The starting design is a 77-residue helical minibinder against a DUF4426 domain-containing protein from Pseudomonadota.

Target sequence: MKRLLAALSLSFFAAAAHAEISQKFGSLEIHYNALTTDELLPEVARTYKIERSKTRGLLTVSVLKPNKVGVRMPVPAKLKVYATNPSQQLTHIDMREVKEGTAVYYLGEFRVSPPATLKFNATVEVAGEPKRELSFEQSFYR

Starting binder sequence: MSEMLRLLRRMAAAFDARARRRGNRRAARRLARFFRRLARRYRRDPGARFTPIYLQQEAQNIIRQAEAEEAEEEEEQ

Structure prediction before any mutation:
Amino acid sequence: MKRLLAALSLSFFAAAAHAEISQKFGSLEIHYNALTTDELLPEVARTYKIERSKTRGLLTVSVLKPNKVGVRMPVPAKLKVYATNPSQQLTHIDMREVKEGTAVYYLGEFRVSPPATLKFNATVEVAGEPKRELSFEQSFYR
Amino acid sequence: MSEMLRLLRRMAAAFDARARRRGNRRAARRLARFFRRLARRYRRDPGARFTPIYLQQEAQNIIRQAEAEEAEEEEEQ
């Protein structure tokens, strides 16, 4: 038990270095982050072809799965994502895959009018795994 | 110099400037430590790759966390 907690603490430290948000589902670890696109460095926005704006958001999702030696590696996934506001209005978020070497992750742009709080709901399908569903909230400030 | 090290340097400078504009010395110190650690990791393992979006998210979260900590400390005083 103590060795498992230490291993999880080390993984959490590496994965959650200063604010990465994640949820675990069996062996899968799903990382996500949401921000307004004006927070992107201009170079980063250009690299991913994203318009910088205080009224546009970016959701990033990556799915990690242990390989045969226990190292968590990003894996492809099929994502269906939507967000709801407090008035229960639903917005679908189209997620696109980005591959850079061995890295694979998903970017989805959406409209947001800060200050706002959105609840994100995602269905995540990974080959050989049960379908997973997760949700989280993110507030966007002026 | 390799493209990875140039990317790390450019992003470190950009986020250092962002932290300075926000007046948060704690964030600036943590950002410098973060980017130095990644540069050392890359020198040990030149196969290591850090995507721009990963670097962006980690650096921004460092700033946000440092600002939250300072805000809490000011309320306590």

All structures and binding outcomes here are computed predictions, and none has been measured in an experiment.

The binder meets the target mainly through helices 1 and 3. On helix 1, M11, A14 and F15 gather around target L41, while R10 forms a salt bridge with target E43. On helix 3, I53 lies against target Y48 and Y105, Q56 hydrogen-bonds to the target backbone at E39 and L41, Q57 hydrogen-bonds to target T60, and R64 pairs with target E39.

Each mutant is built on and compared with the reference, the best design up to that point. Residues belong to the binder unless identified as the target's.

## Mutant 1: E58Q and I62L

With E58Q and I62L on helix 3, computed binding goes down sharply. Glutamine removes a negative charge near target E20, which might seem helpful, but neither new side chain makes a lasting contact. The binder repositions and N61 leaves target A19. These contacts do not explain so large a loss.

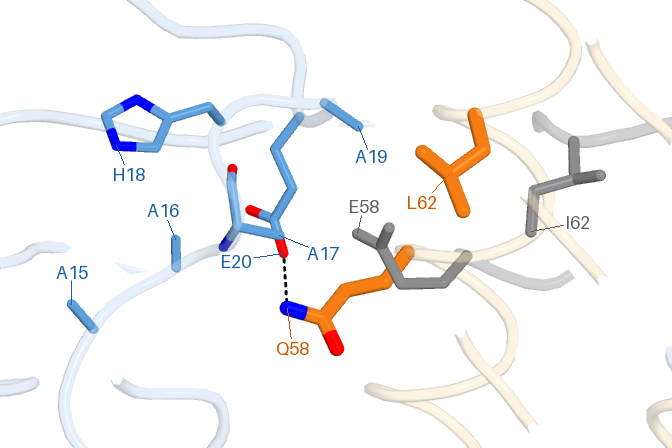
E58Q and I62L near target H18, A19 and E20, with old side chains in gray, new ones in orange and target residues in blue. Only one of the repeated predictions is pictured each time, with dashes for its possible hydrogen bonds; only those that persist from model to model count as bonds in the text.

## Mutant 2: E58R and I62M

E58R and I62M, at the same positions, are predicted to weaken binding greatly. Arginine could in principle pair with target E20, yet neither it nor M62 engages the target. F15 also loses target L41, and N61 loses target A19. Removing the acid at position 58 does not suffice in either pairing with a substitution at 62.

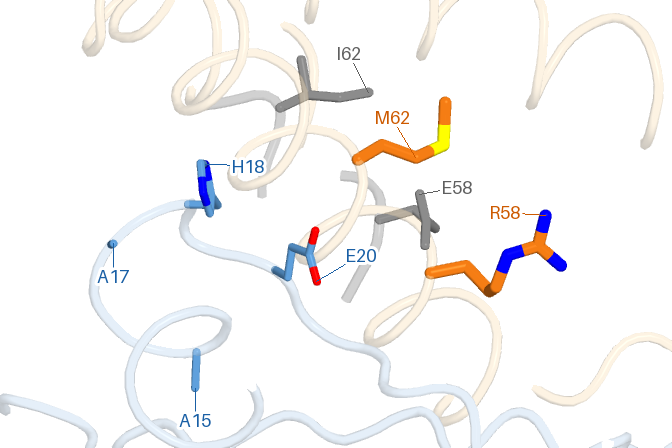
E58R and I62M with target A15, A17, H18 and E20.

## Mutant 3: I53V, R64E and Q65Y

When helix 3 takes I53V, R64E and Q65Y, the modelled interface deteriorates severely, and the binder cannot be placed reliably. Valine offers less surface to target Y48 and Y105, and glutamate puts a like charge where R64 paired with target E39. Either could be costly. Q65 only grazed target H18 and A19, though the bulkier tyrosine may contribute too.

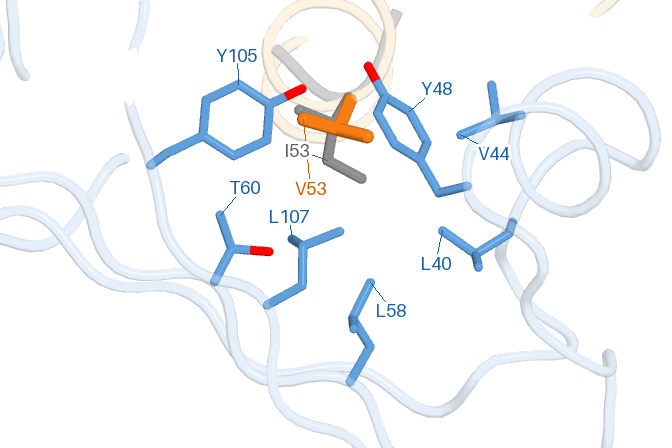
I53V overlaid on the reference pose, among target V44, Y48, L58 and Y105.

## Mutant 4: Q56M and N61S

The helix 3 pair Q56M and N61S is expected to reduce affinity substantially. No dependable bound arrangement emerges, so any explanation rests on the old contacts. Methionine cannot reproduce the hydrogen bonds from the Q56 amide to the target backbone at E39 and L41, and serine may be too short to reach target A19 as N61 did.

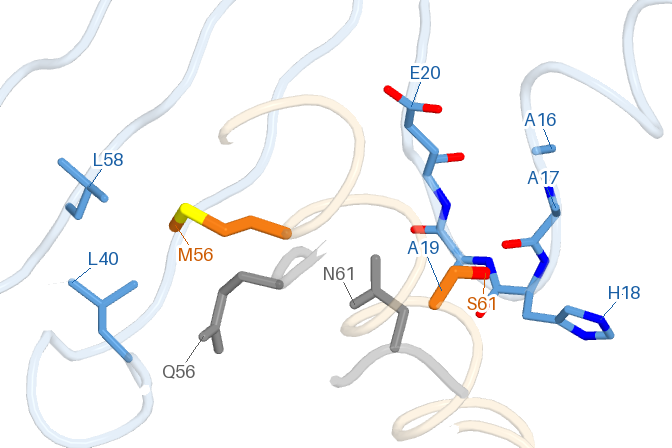
Q56M and N61S overlaid on the reference pose, with target A19, E20, L40 and L58.

## Mutant 5: A28L, P52L and Q56N

A28L on helix 2 joins P52L and Q56N on helix 3, and computed binding goes down steeply, leaving the binder's placement uncertain. A28 had no consistent target partner, whereas P52 rested against target Y48 and may help shape the start of its helix. N56 keeps the amide on a shorter side chain. The loss cannot be assigned to any one edit.

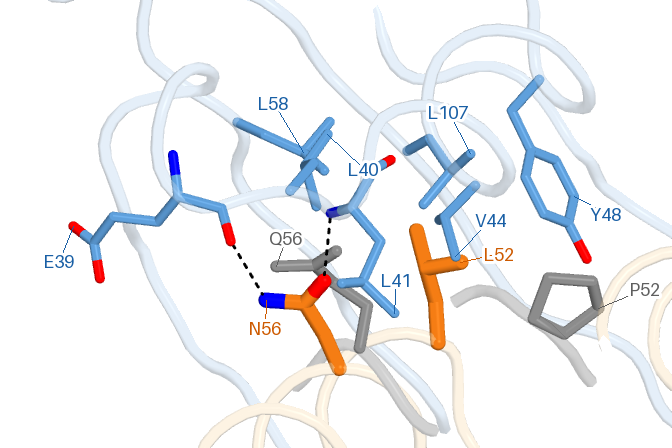
Q56N and P52L with target E39, L41, V44 and Y48.

## Mutant 6: R10H and R64I

Replacing arginines on helices 1 and 3, through R10H and R64I, is predicted to weaken binding markedly. H10 still touches target E43, but through a hydrogen bond in place of a salt bridge. I64 gives up target E39 altogether, and the binder moves. Losing positive charge opposite these acids is a plausible cause.

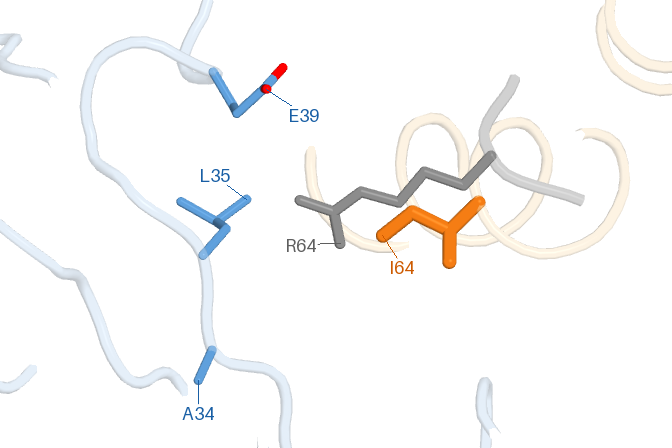
R64I with target A34, L35 and E39.

## Mutant 7: R10N and I53F

With R10N on helix 1 and I53F on helix 3, the modelled interface deteriorates badly, and the new contacts cannot be determined. Neutral asparagine cannot keep the salt bridge to target E43. The rigid phenylalanine ring may also fit poorly where isoleucine met target Y48 and Y105.

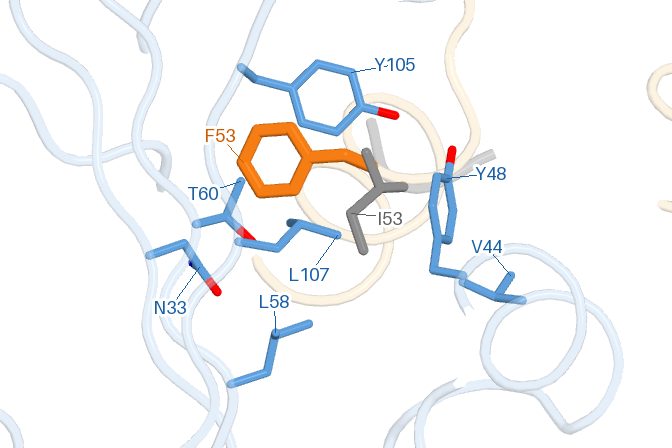
I53F overlaid on the reference pose, among target Y48, L58, Y105 and L107.

## Mutant 8: L7R and M11F

L7R and M11F, both on helix 1, are predicted to strengthen binding. L7 only brushed target E43, whereas R7 forms a salt bridge with target E100. F11 keeps methionine's contact with target L41 and extends over target E43 and V44, suggesting that a broad ring covers this patch more fully. R64 also gains a hydrogen bond to the backbone of target A34. Either edit could account for the gain, and both pass into the new reference.

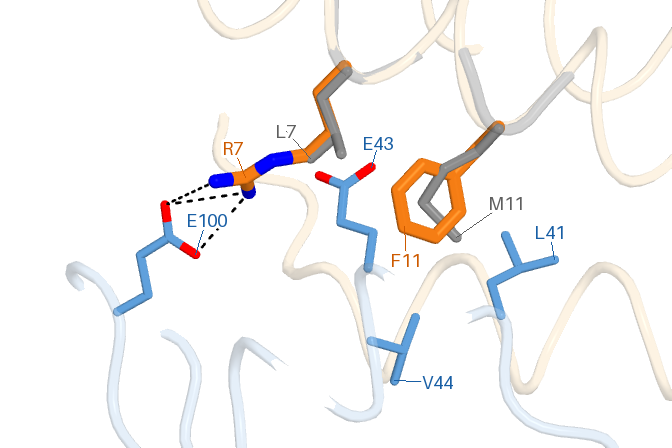
M11F and L7R with target L41, E43, V44 and E100, the earlier binder overlaid on the mutant's pose.

## Mutant 9: P52L and A68L

After P52L and A68L on helix 3, computed binding goes down. L52 retains target Y48 and adds both contact with target T47 and a backbone hydrogen bond to target E100. However, neighbouring I53 loses its backbone hydrogen bond to target Y48, Q56 leaves target V44, and L68 lacks alanine's contact with target H18. The additions at position 52 appear not to repay these losses.

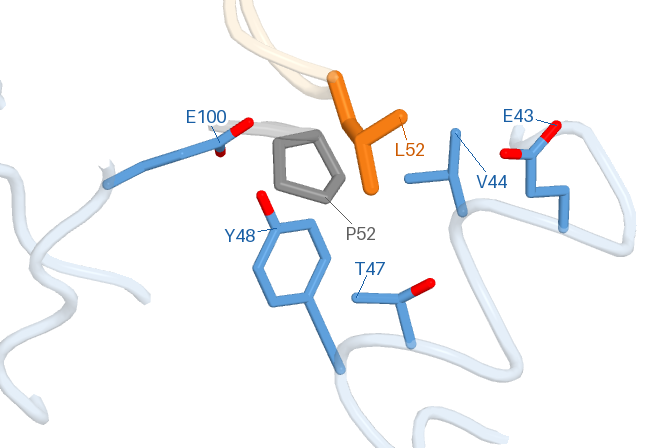
P52L beside target V44, T47, Y48 and E100.

## Mutant 10: I53V, Y54F and Q56G

Trimming helix 3 with I53V, Y54F and Q56G is expected to reduce affinity greatly. V53 keeps target Y48 and Y105 but no longer reaches target L107, while F54 meets target Y105 as tyrosine did. G56 forfeits the hydrogen bonds to the target backbone and the packing against target L40 and V44. That loss, along with glycine's low helix propensity, seems the likeliest cause, although it is not isolated.

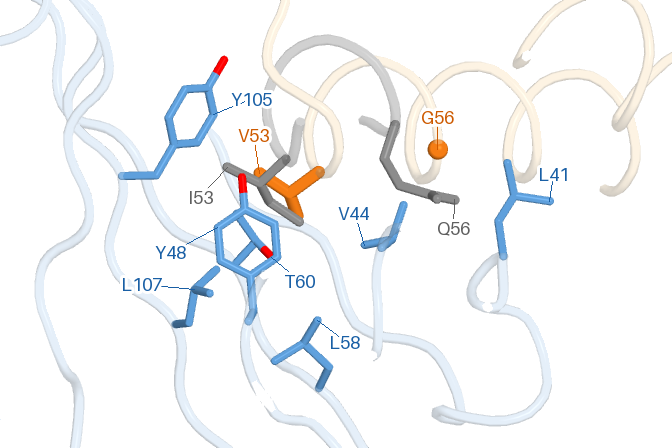
I53V and Q56G with target L41, V44, Y48, Y105 and L107.

## Mutant 11: I53M and E58S

With I53M and E58S on helix 3, the modelled interface improves. M53 preserves isoleucine's contacts with target Y48, Y105 and L107, including the backbone hydrogen bond, and also reaches target V44 and L58. Its long, flexible side chain probably follows this hydrophobic pocket better than a branched one. S58, like E58 in the reference, has no stable partner. The binder adjusts its position and R7 parts from target E100, so that salt bridge appears dispensable. This mutant becomes the reference.

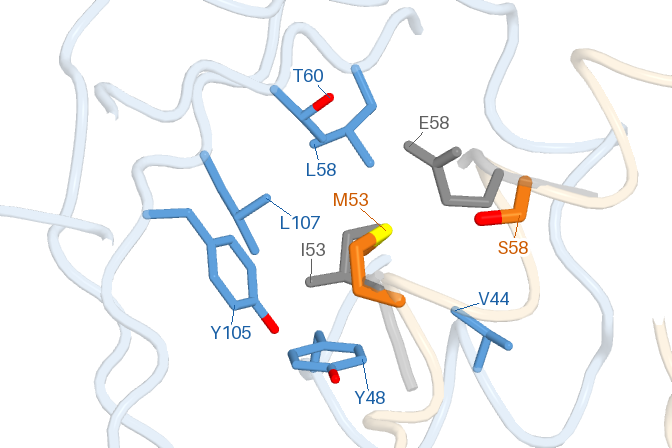
I53M and E58S with target V44, Y48, L58, Y105 and L107.

## Mutant 12: Q56P and R64Q

Q56P and R64Q on helix 3 are predicted to weaken binding severely, and the binder has no well-defined position. Proline removes the amide that bonded to the target backbone and is likely to distort the helix. Glutamine at 64 lacks the charge that paired with target E39. Both edits may contribute.

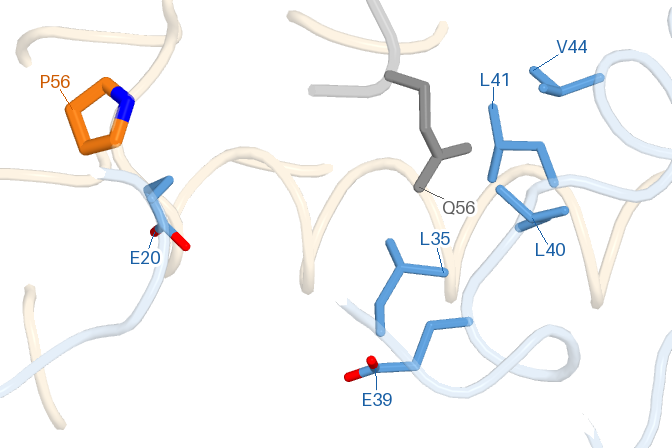
Q56P overlaid on the reference pose, beside target E39, L40, L41 and V44.

## Mutant 13: F50Y, Y54E and Q57N

F50Y in the loop, with Y54E and Q57N on helix 3, leaves computed binding about level. Position 50 makes no regular contact with either ring, and position 54, previously free, just skims target A103. In a shifted arrangement, N57 keeps the hydrogen bond to target T60 and leans on target N33, so the shorter amide seems adequate. The reference is unchanged.

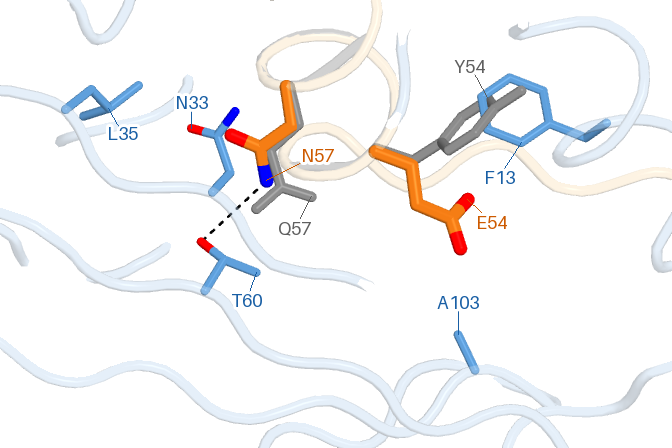
Q57N and Y54E with target N33, T60 and A103, the earlier binder overlaid on the mutant's pose.

## Mutant 14: R10L, R18F and R64K

R10L and R18F on helix 1, plus R64K on helix 3, are expected to reduce affinity sharply. L10 loses the salt bridge to target E43, and F18 loses arginine's hydrogen bond to the backbone of target E39. K64 stays positive but trades target E39 and A34 for a hydrogen bond to target N33. R7 picks up target E43 as the binder moves, apparently without compensating. The reach and hydrogen bonding of arginine may matter alongside its charge.

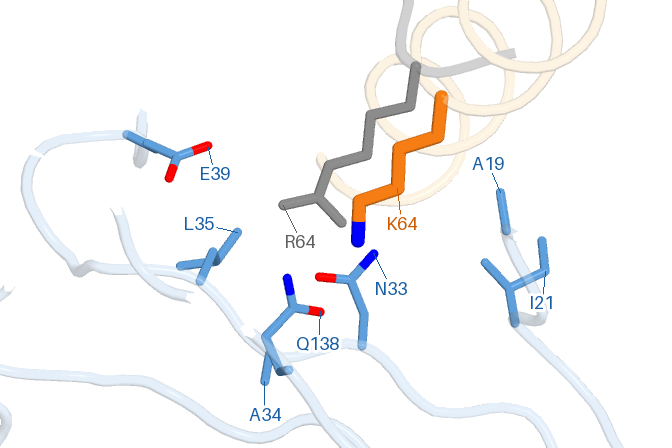
R64K with target N33, A34, E39 and Q138.

## Mutant 15: Q57P and N61M

When Q57P and N61M enter helix 3, the modelled interface deteriorates drastically, and no trustworthy complex results. In the reference, Q57 hydrogen-bonds to target T60 and N61 to target N33. Neither replacement has an amide to offer these polar partners, and proline probably disrupts the helix as well.

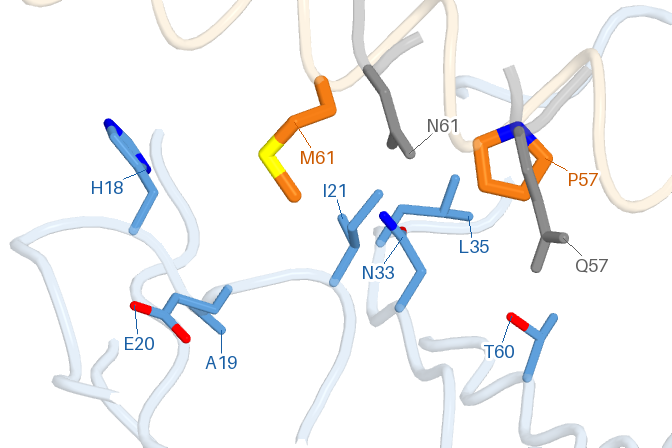
Q57P and N61M with target A19, I21, N33 and T60.

## Mutant 16: Y54E and Q56N

Y54E and Q56N on helix 3 leave predicted affinity essentially unchanged. E54 makes only glancing contact with target S9 and L10. The binder resettles, and N56 reproduces glutamine's hydrogen bonds to the backbone of target E39 and L41, along with its packing against target L40 and V44. Asparagine thus seems tolerated, which suggests that the loss in mutant 5 involves its other edits or its different background. Neither edit is kept from this mutant.

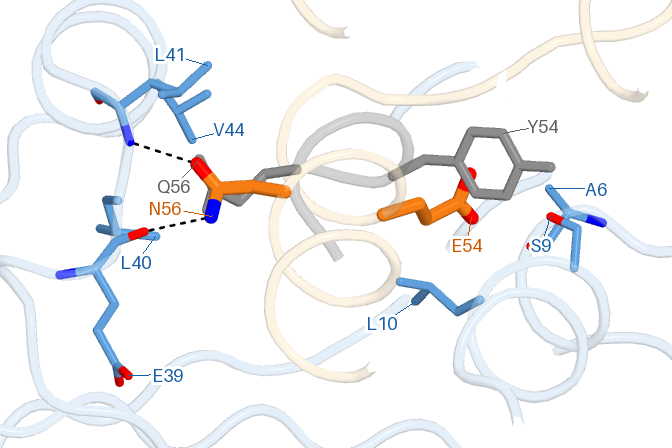
Q56N and Y54E with target S9, L10, E39, L40 and L41.

## Mutant 17: Q56N, Q57N and Q60I

Together, Q56N, Q57N and Q60I on helix 3 are expected to enhance affinity. N56 maintains the hydrogen bonds to the target backbone, and N57 the bond to target T60. I60 replaces a hydrogen bond to target E39 with nonpolar packing against it. As the binder shifts, M53 reaches target L40 and F34 on helix 2 meets target A19.

Each asparagine has appeared in a mutant with no net change, which points toward I60, but the shorter amides and the isoleucine may act jointly. All three edits enter the reference.

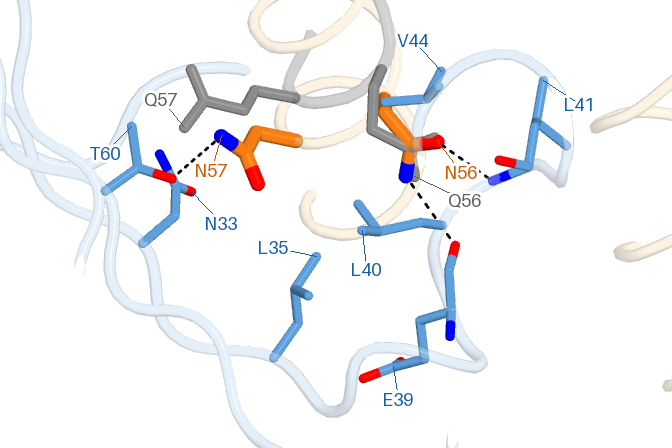
Q56N and Q57N with target N33, E39, L40, L41 and T60.

## Mutant 18: R10K, F11I and F15R

With R10K, F11I and F15R on helix 1, computed binding goes down steeply. K10 retains the salt bridge to target E43. The smaller I11 holds target L41 but loses target E43 and V44. R15 still lies against target L41 and hydrogen-bonds to the backbone of target E39, which R18 now releases. Thinner hydrophobic cover around target L41 and the loss of R18's contacts are plausible causes. The reference stands.

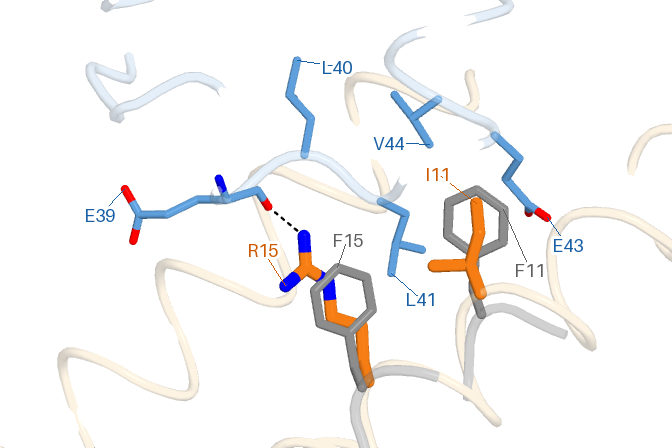
F11I and F15R with target E39, L41, E43 and V44.

## The final design and what the target favors

Mutant 17 is the best design overall, with computed binding far above that of the start. It carries L7R, M11F, I53M, Q56N, Q57N, E58S and Q60I.

Final binder sequence: MSEMLRRLRRFAAAFDARARRRGNRRAARRLARFFRRLARRYRRDPGARFTPMYLNNSAINIIRQAEAEEAEEEEEQ

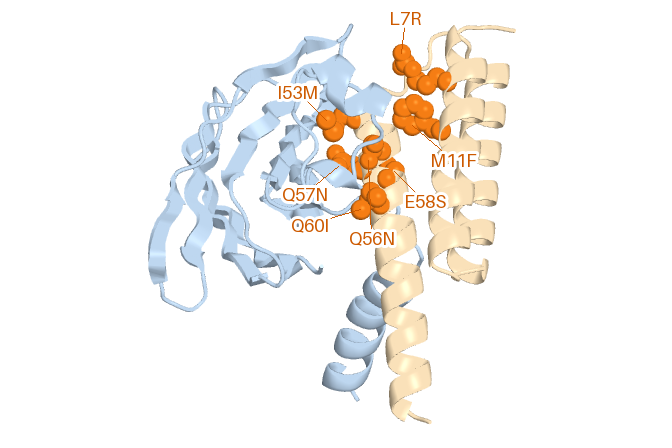
The whole final complex, with the target in pale blue, the binder in pale orange and side chains that differ from the start as orange spheres.

Because every mutant combines edits, preferences at single positions are inferences. The predictions favor hydrophobic cover in two places. Position 53 suits a flexible methionine in the pocket formed by target L40, V44, Y48, L58, Y105 and L107, with P52 kept beside it. On helix 1, an aromatic F11 works with A14 and F15 to cover target L41.

Along helix 3, the predictions favor amides: at 56 for the backbone of target E39 and L41, at 57 for target T60, and at 61 for target N33 and A19. Glutamine or asparagine can serve at 56 and 57, and the best modelled combination pairs asparagines with isoleucine at 60. Arginines at 10, 18 and 64 suit the acidic stretch around target E39 and E43. Position 54 appears more permissive.

The predictions argue against proline at 56 or 57, loss of the amide at 56, valine or phenylalanine at 53, leucine at 52, smaller or charged replacements for F11 and F15, and removal of the arginines facing target E39 and E43.